Side-chain substitutions in a minibinder against a DUF3592 domain-containing protein

The target is a DUF3592 domain-containing protein from Nitrobacteraceae, or possibly one domain of it: MRWAVVIVAVGAFGIAIYDQYDKGANYQRVDARISSVNDQCYLEKVERGVITKTTFTSDLTRCETAELLRKEHPKWQGYHVMHKIEVRVVYVSPVDGATHQSSLQMSYFPNGKPLRAGDVLPVLASKTKAETTRSI

The starting design is a minibinder of 86 residues: SFEADVREVLEDIALLQMAHDTMQNFYDDVDDENPSEDSNRRMRIAKVFLGALDTLLKFKIEELKKLGKYAKKHGLTSIFERLLNQ

Backbone model:
Amino acid sequence: MRWAVVIVAVGAFGIAIYDQYDKGANYQRVDARISSVNDQCYLEKVERGVITKTTFTSDLTRCETAELLRKEHPKWQGYHVMHKIEVRVVYVSPVDGATHQSSLQMSYFPNGKPLRAGDVLPVLASKTKAETTRSI
Amino acid sequence: SFEADVREVLEDIALLQMAHDTMQNFYDDVDDENPSEDSNRRMRIAKVFLGALDTLLKFKIEELKKLGKYAKKHGLTSIFERLLNQ
């Protein structure tokens, strides 16, 4: 049993380390332009026992509706409002020098400053797949 | 010894939790990307490791529970609680 713990844990760490290497080797920082920002919300409750974690979520909805439900509806007692922000970007890919679109998701705006269409957002553009970006 | 057994289980739980947190961050980073063949592959790998880590954590937590029952039966509760708070 102890050997299984070590093997699985080392494997998990190795995957994360390789991914950081891959990000550095196969991606290039570019300035992308934001084409749209869509901020949606959902209600989430995480129940932690001594040995268990259970997560309950609602469907995505307008953030105003989620706040209202959290405050006023008994079904959602103990839930808190979470954000799912989709940022669509336009950038020039190093693969072909052409303009591509991609999207990124985030749970909060960087530095608490809302992003808007037309803003510049640094992203990591793939050196091998023109349509692929990752967050910095 | 009892103390050594408890310490070993707690060390395994700590290691598994660290690995789980690491893999959860990896999973969340993949989930922030546009779906692609590569991102789906990384997602599948992450799910396999998170599942294995959850299973091992459950196994080790049950082992800790058995040690707790042993401590209660043999008057070792204060030692057990001291080890849990380290």
């Amino acid at each position: 049993m102890r050997w299984a713990v070590v093997i699985v844990a080392v494997g998990a760490f190795g995957i994360a380390i390789y991914d950081q290497y891959d990000k550095g080797a196969n991606y290039q920082r570019v300035d992308a332009r934001i084409s749209s920002v869509n901020d949606q919300c959902y209600l989430e409750k995480v129940e932690r026992g001594v040995i268990t974690k259970t997560t309950f979520t609602s469907d995505l909805t307008r953030c105003e509706t989620a706040e209202l439900l959290r405050k006023e509806h008994p079904k959602w007692q103990g839930y808190h409002v979470m954000h799912k922000i989709e940022v669509r970007v336009v950038y020039v890919s190093p693969v072909d020098g052409a303009t591509h679109q991609s999207s990124l998701q985030m749970s909060y705006f960087p530095n608490g400053k809302p992003l808007r269409a037309g803003d510049v957002l640094p992203v990591l553009a793939s050196k091998t797949k023109a349509e692929t970006t990752r967050s910095i | 010894s009892f103390e050594a057994d408890v310490r070993e289980v707690l060390e395994d739980i700590a290691l598994l939790q660290m690995a789980h947190d690491t893999m959860q961050n990896f999973y969340d980073d993949v989930d922030d990307e546009n779906p692609s063949e590569d991102s789906n592959r990384r997602m599948r790998i992450a799910k396999v490791f998170l599942g294995a880590l959850d299973t091992l954590l459950k196994f080790k937590i049950e082992e800790l529970k058995k040690l707790g029952k042993y401590a209660k039966k043999h008057g070792l509760t204060s030692i057990f609680e001291r080890l849990l708070n380290q």

Two binder helices lie against a target helix that is hydrophobic from Val5 to Ile15 and flanked by the charged Arg2 and Asp19. Beyond it, target strands present a polar surface that includes Ser103, Gln105 and Arg134. Every structure and binding outcome described here is computed, not measured. Each step is compared with the parent sequence, the best design up to that point.

What the N34S+K65F variant does to predicted binding, relative to the starting design, is essentially nothing. In the binder's loop, Asn34 hydrogen-bonds to target Ser102 and Ser103, and serine keeps only the second bond. Binder position 65 has no stable contact as either residue. The parent sequence stands.

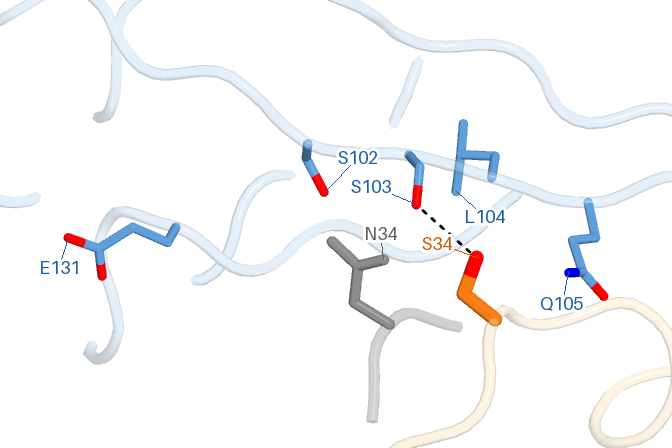
N34S near target Ser102 and Ser103, with the old side chain gray, the new one orange and target residues blue. Dashes in these pictures mark polar contacts in a single prediction; only those that persist from model to model count as bonds in the text.

The D12Y+A19I variant shows far poorer predicted binding. Binder Asp12 forms a salt bridge with target Arg2, and Ala19 sits against target Ala9 and Phe13. Bulkier residues may crowd the helices apart, but the variant has no reliable pose in which to check this.

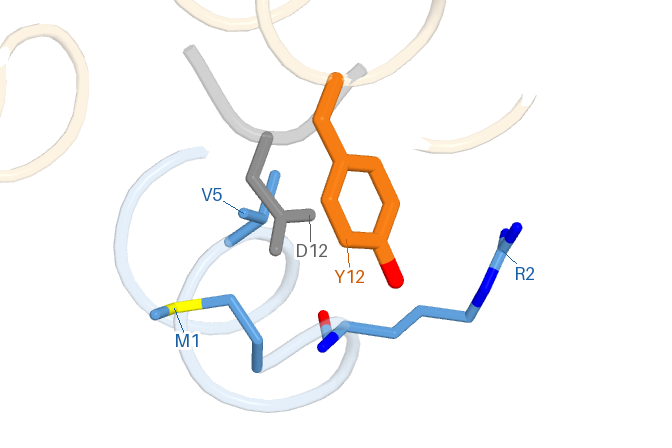
D12Y beside target Met1, Arg2 and Val5.

Introducing E33D+I61A brings an improvement in predicted binding. Binder Asp33 keeps the glutamate's salt bridge to target Arg134 and adds a hydrogen bond to the backbone of target Ser135, suggesting that the shorter side chain places its carboxylate better. Binder Ala61 still touches target Ile51. Neither substitution is tested alone, and both enter the parent sequence.

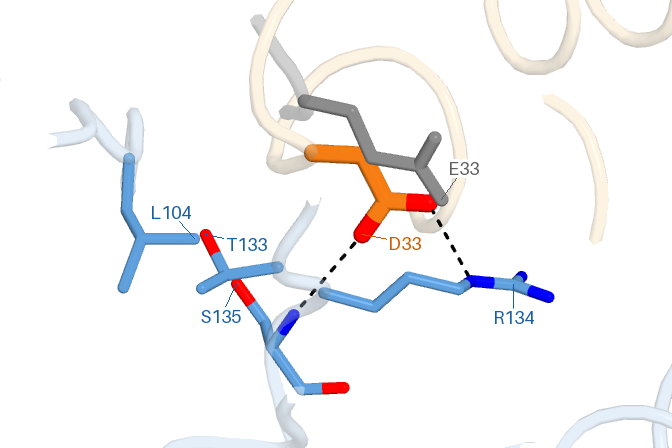
E33D beside target Arg134 and Ser135.

For binding to the target, D33L+R42E is predicted to be detrimental. Binder Leu33 leaves target Arg134 and Ser135 for Glu86 and Gln105, and binder Asp32 loses its backbone hydrogen bond to that glutamine. Charge reversal at binder position 42 also turns a salt bridge with target Asp19 into a likely repulsion.

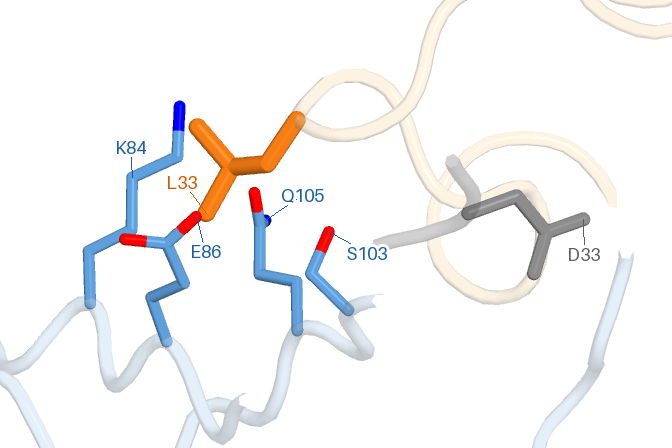
D33L near target Glu86 and Gln105, with the old binder laid onto the new pose.

The D32W+F49V form of the binder is expected to grip the target less tightly. Binder Trp32 touches target Gln105 but lacks the backbone hydrogen bond. Binder Phe49 covers target Val8, Gly11, Ala12 and Ile15, whereas the smaller valine reaches only Ala12. Either loss could be responsible.

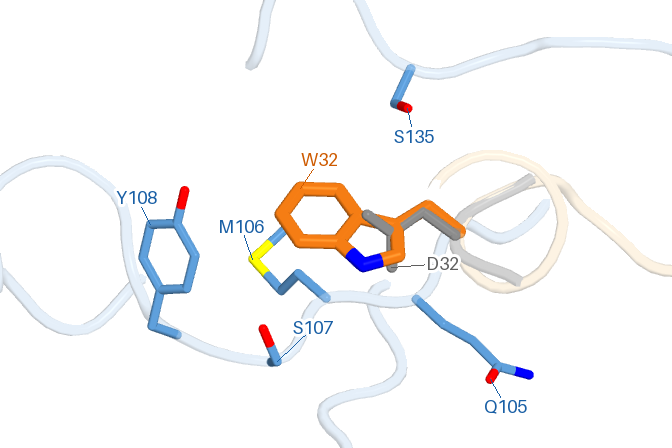
D32W beside target Gln105, Tyr108 and Ser135.

The effect of D38E+F49W on modelled binding is negligible. Binder Trp49 covers the same four target residues as phenylalanine, so this patch appears to accommodate a larger ring. Either acid at binder position 38 only grazes target Tyr27 and Lys129. Neither substitution is kept.

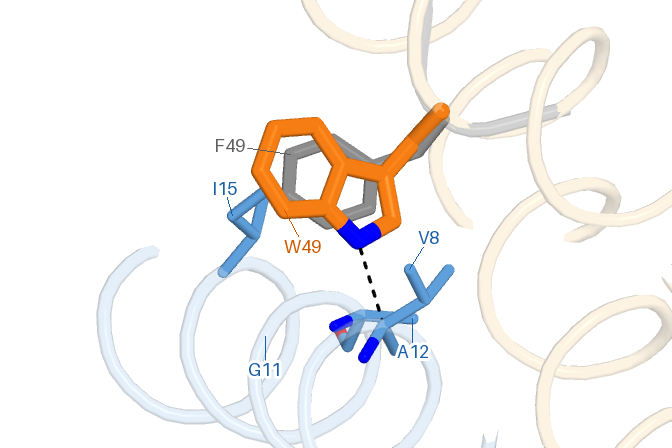
F49W with target Val8, Gly11, Ala12 and Ile15.

The L15R+L53P variant shows much poorer computed binding and cannot be placed reliably on the target. Binder Leu15 normally rests on target Ala9 and Phe13, and binder Leu53 on target Val8. Arginine would bring charge to a nonpolar surface, while proline probably distorts the binder's second helix.

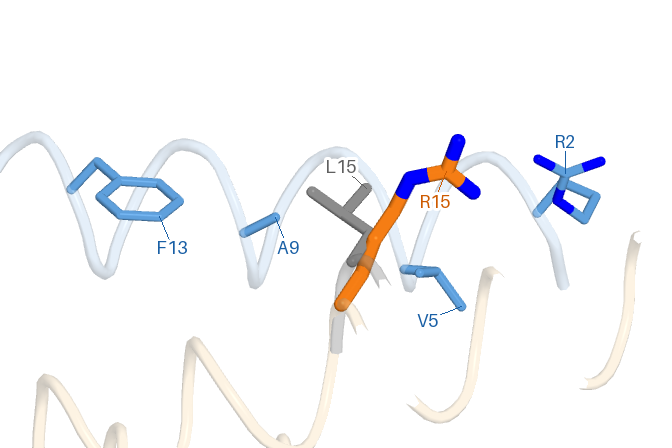
L15R near target Arg2, Ala9 and Phe13.

Introducing A19G+D33R produces a decline in predicted binding. Without its methyl group, binder residue 19 barely reaches the target helix. Binder Arg33 pairs with target Glu86 instead of Arg134, and the backbone bonds to target Ser135 and Gln105 disappear. The new salt bridge apparently does not offset these losses.

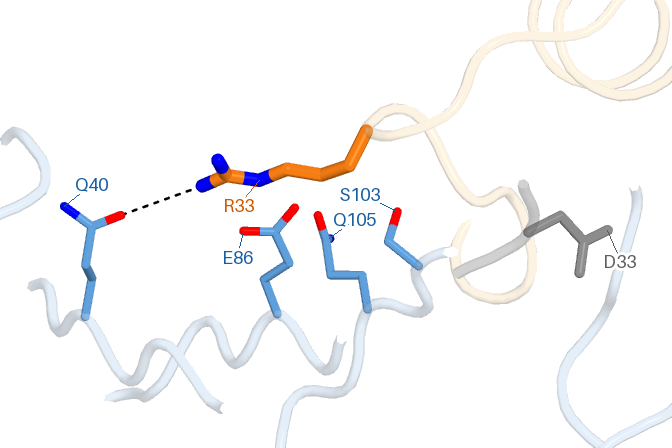
D33R near target Gln40 and Glu86, with the old binder laid onto the new pose.

For predicted binding, D12G+R42M is neutral, and the parent sequence is retained. Binder Gly12 gives up target Arg2 and Val5, while binder Met42 loses both the attraction to target Asp19 and the like-charge contact with target Arg134. New salt bridges from binder Asp31 and Asp38 to target Lys84 and Lys129 may compensate.

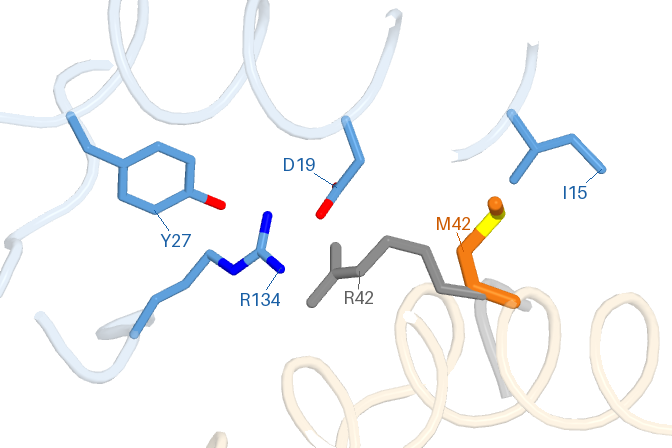
R42M among target Ile15, Asp19 and Arg134.

The Q17F+D29I form is predicted to hold the target less tightly. Binder Phe17 lies against target Ile51, which glutamine only brushes, but binder Ile29 forfeits the aspartate's salt bridges to target Lys23 and Arg134. The lost charge pairs plausibly outweigh the added nonpolar contact.

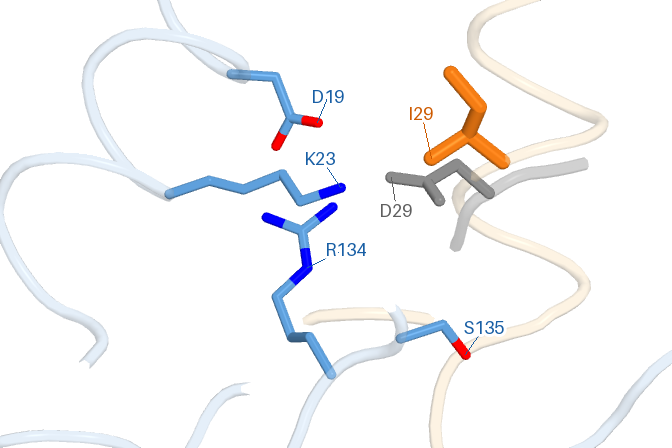
D29I near target Asp19, Lys23 and Arg134.

What D31E+N34G does to computed binding is improve it. Binder Glu31 forms a salt bridge with target Lys84, which the shorter aspartate scarcely reaches in the parent sequence. Binder Gly34 gives up hydrogen bonds to the backbone of target Ser103 and Glu131, but may let the loop settle more easily. Salt bridges also appear from binder Asp38 and Arg42 to target Lys129 and Asp22. Both substitutions are carried forward, their separate contributions unknown.

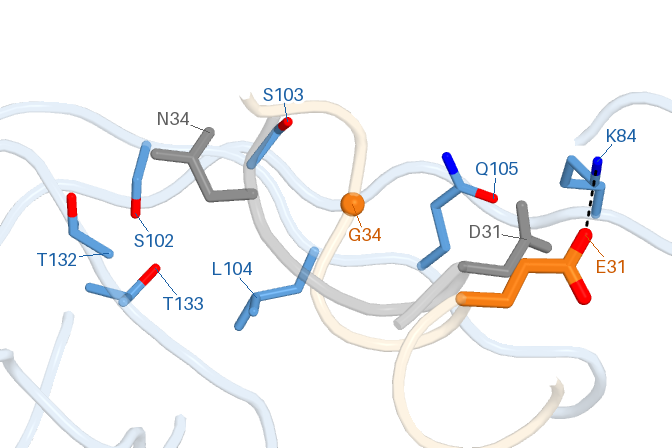
N34G and D31E with target Lys84, Ser103 and Gln105.

The F26N+V30A variant shows better predicted binding and becomes the parent sequence. Binder Phe26 lies against target Ile15 and the charged Asp19, whereas asparagine touches target Ala16 and hydrogen-bonds to Asp19. An amide may better suit the point where the target helix turns polar. Binder Ala30, however, also sheds marginal contacts with target Asp19 and Arg134, and binder Glu37 takes over the bridge to target Lys129, so the cause is not isolated.

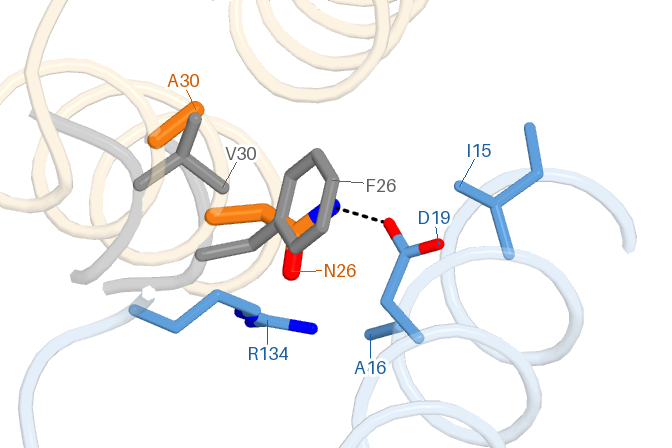
F26N and V30A with target Ile15, Ala16, Asp19 and Arg134.

Introducing D33E+E37D leads to a steep decline in modelled binding. Binder Glu33 still pairs with target Arg134 but loses the hydrogen bond to target Ser135, and binder Asp37 no longer reaches target Lys129. Both charges are conserved, which points to side-chain length at one or both positions.

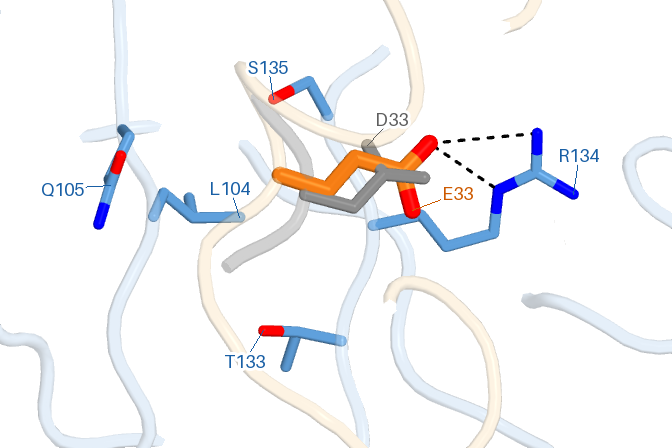
D33E beside target Arg134 and Ser135.

For binding to the target, E11D+F49I is computed to be neutral, and it is not adopted. Binder Asp11 loses the salt bridge to target Arg2, perhaps at little cost because binder Glu8 and Asp12 still engage it. Binder Ile49 releases target Val8 and Gly11 but keeps Ala12 and Ile15, so an aromatic ring seems dispensable.

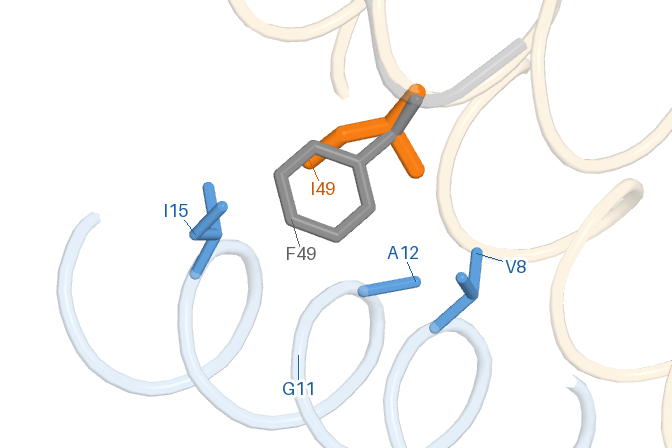
F49I with target Val8, Gly11, Ala12 and Ile15.

The M18I+D33T form is expected to grip the target far less tightly. Binder residue 18 contacts target Phe13 before and after. Binder Thr33 still touches target Arg134, but makes neither the salt bridge nor the bond to target Ser135. That loss is the likelier cause, although an effect of the branched Ile18 cannot be excluded.

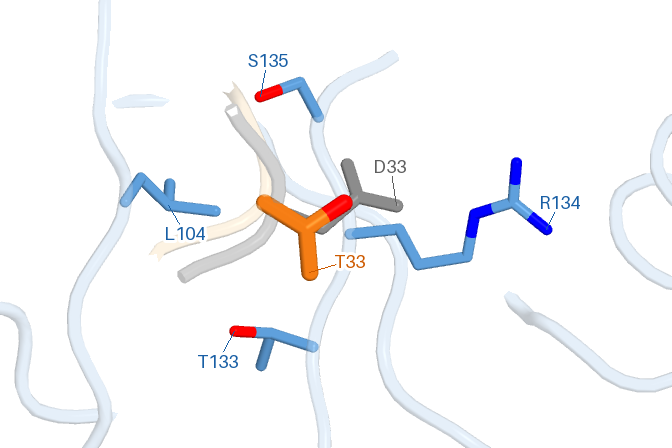
D33T beside target Arg134 and Ser135.

What E8D+I13V does to predicted binding is essentially nothing, leaving the parent sequence in place. Binder Asp8 loses the glutamate's packing against target Arg2 but preserves the salt bridge, and binder Val13 meets target Ile51 as isoleucine does.

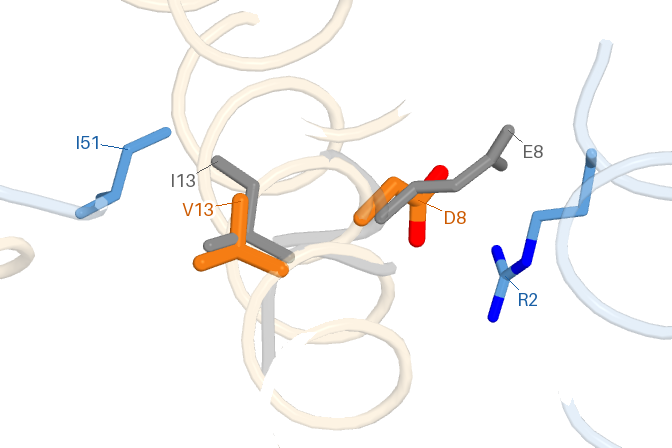
E8D and I13V with target Arg2 and Ile51.

The best design overall carries F26N+V30A+D31E+E33D+N34G+I61A, has a confidently modelled interface, and is predicted to bind far better than the starting design: SFEADVREVLEDIALLQMAHDTMQNNYDDAEDDGPSEDSNRRMRIAKVFLGALDTLLKFKAEELKKLGKYAKKHGLTSIFERLLNQ

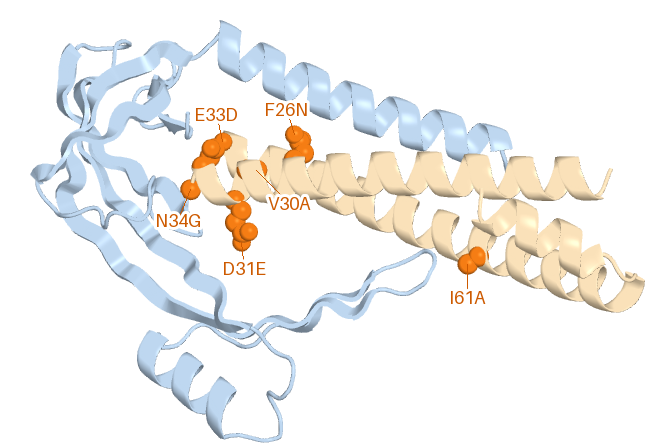
The final complex, with the target pale blue, the binder pale orange and side chains that differ from the start as orange spheres.

Against this target, the predictions favor a nonpolar binder face along the target helix, built from Leu15, Leu16, Ala19, Met23, Phe49 and Leu53. Variants with tryptophan or isoleucine at binder position 49 hold level, whereas the one with valine does not. Where the target helix turns polar, the favored design offers Asn26 to target Asp19. Binder acids surround target Arg2, though individual pairings there appear expendable.

At the target strands, the predictions favor precise reach: binder Asp33 for target Arg134 and Ser135, glutamates at binder positions 31 and 37 for target Lys84 and Lys129, and a backbone bond from binder residue 32 to target Gln105, with glycine accepted in the adjoining loop. Because substitutions come in pairs, these assignments remain inferences, but every variant that replaces Asp33 ranks lower, even with glutamate. The predictions also argue against removing the acid at binder position 29, placing one at position 42, resizing Ala19, or putting charge or proline into the nonpolar helical face.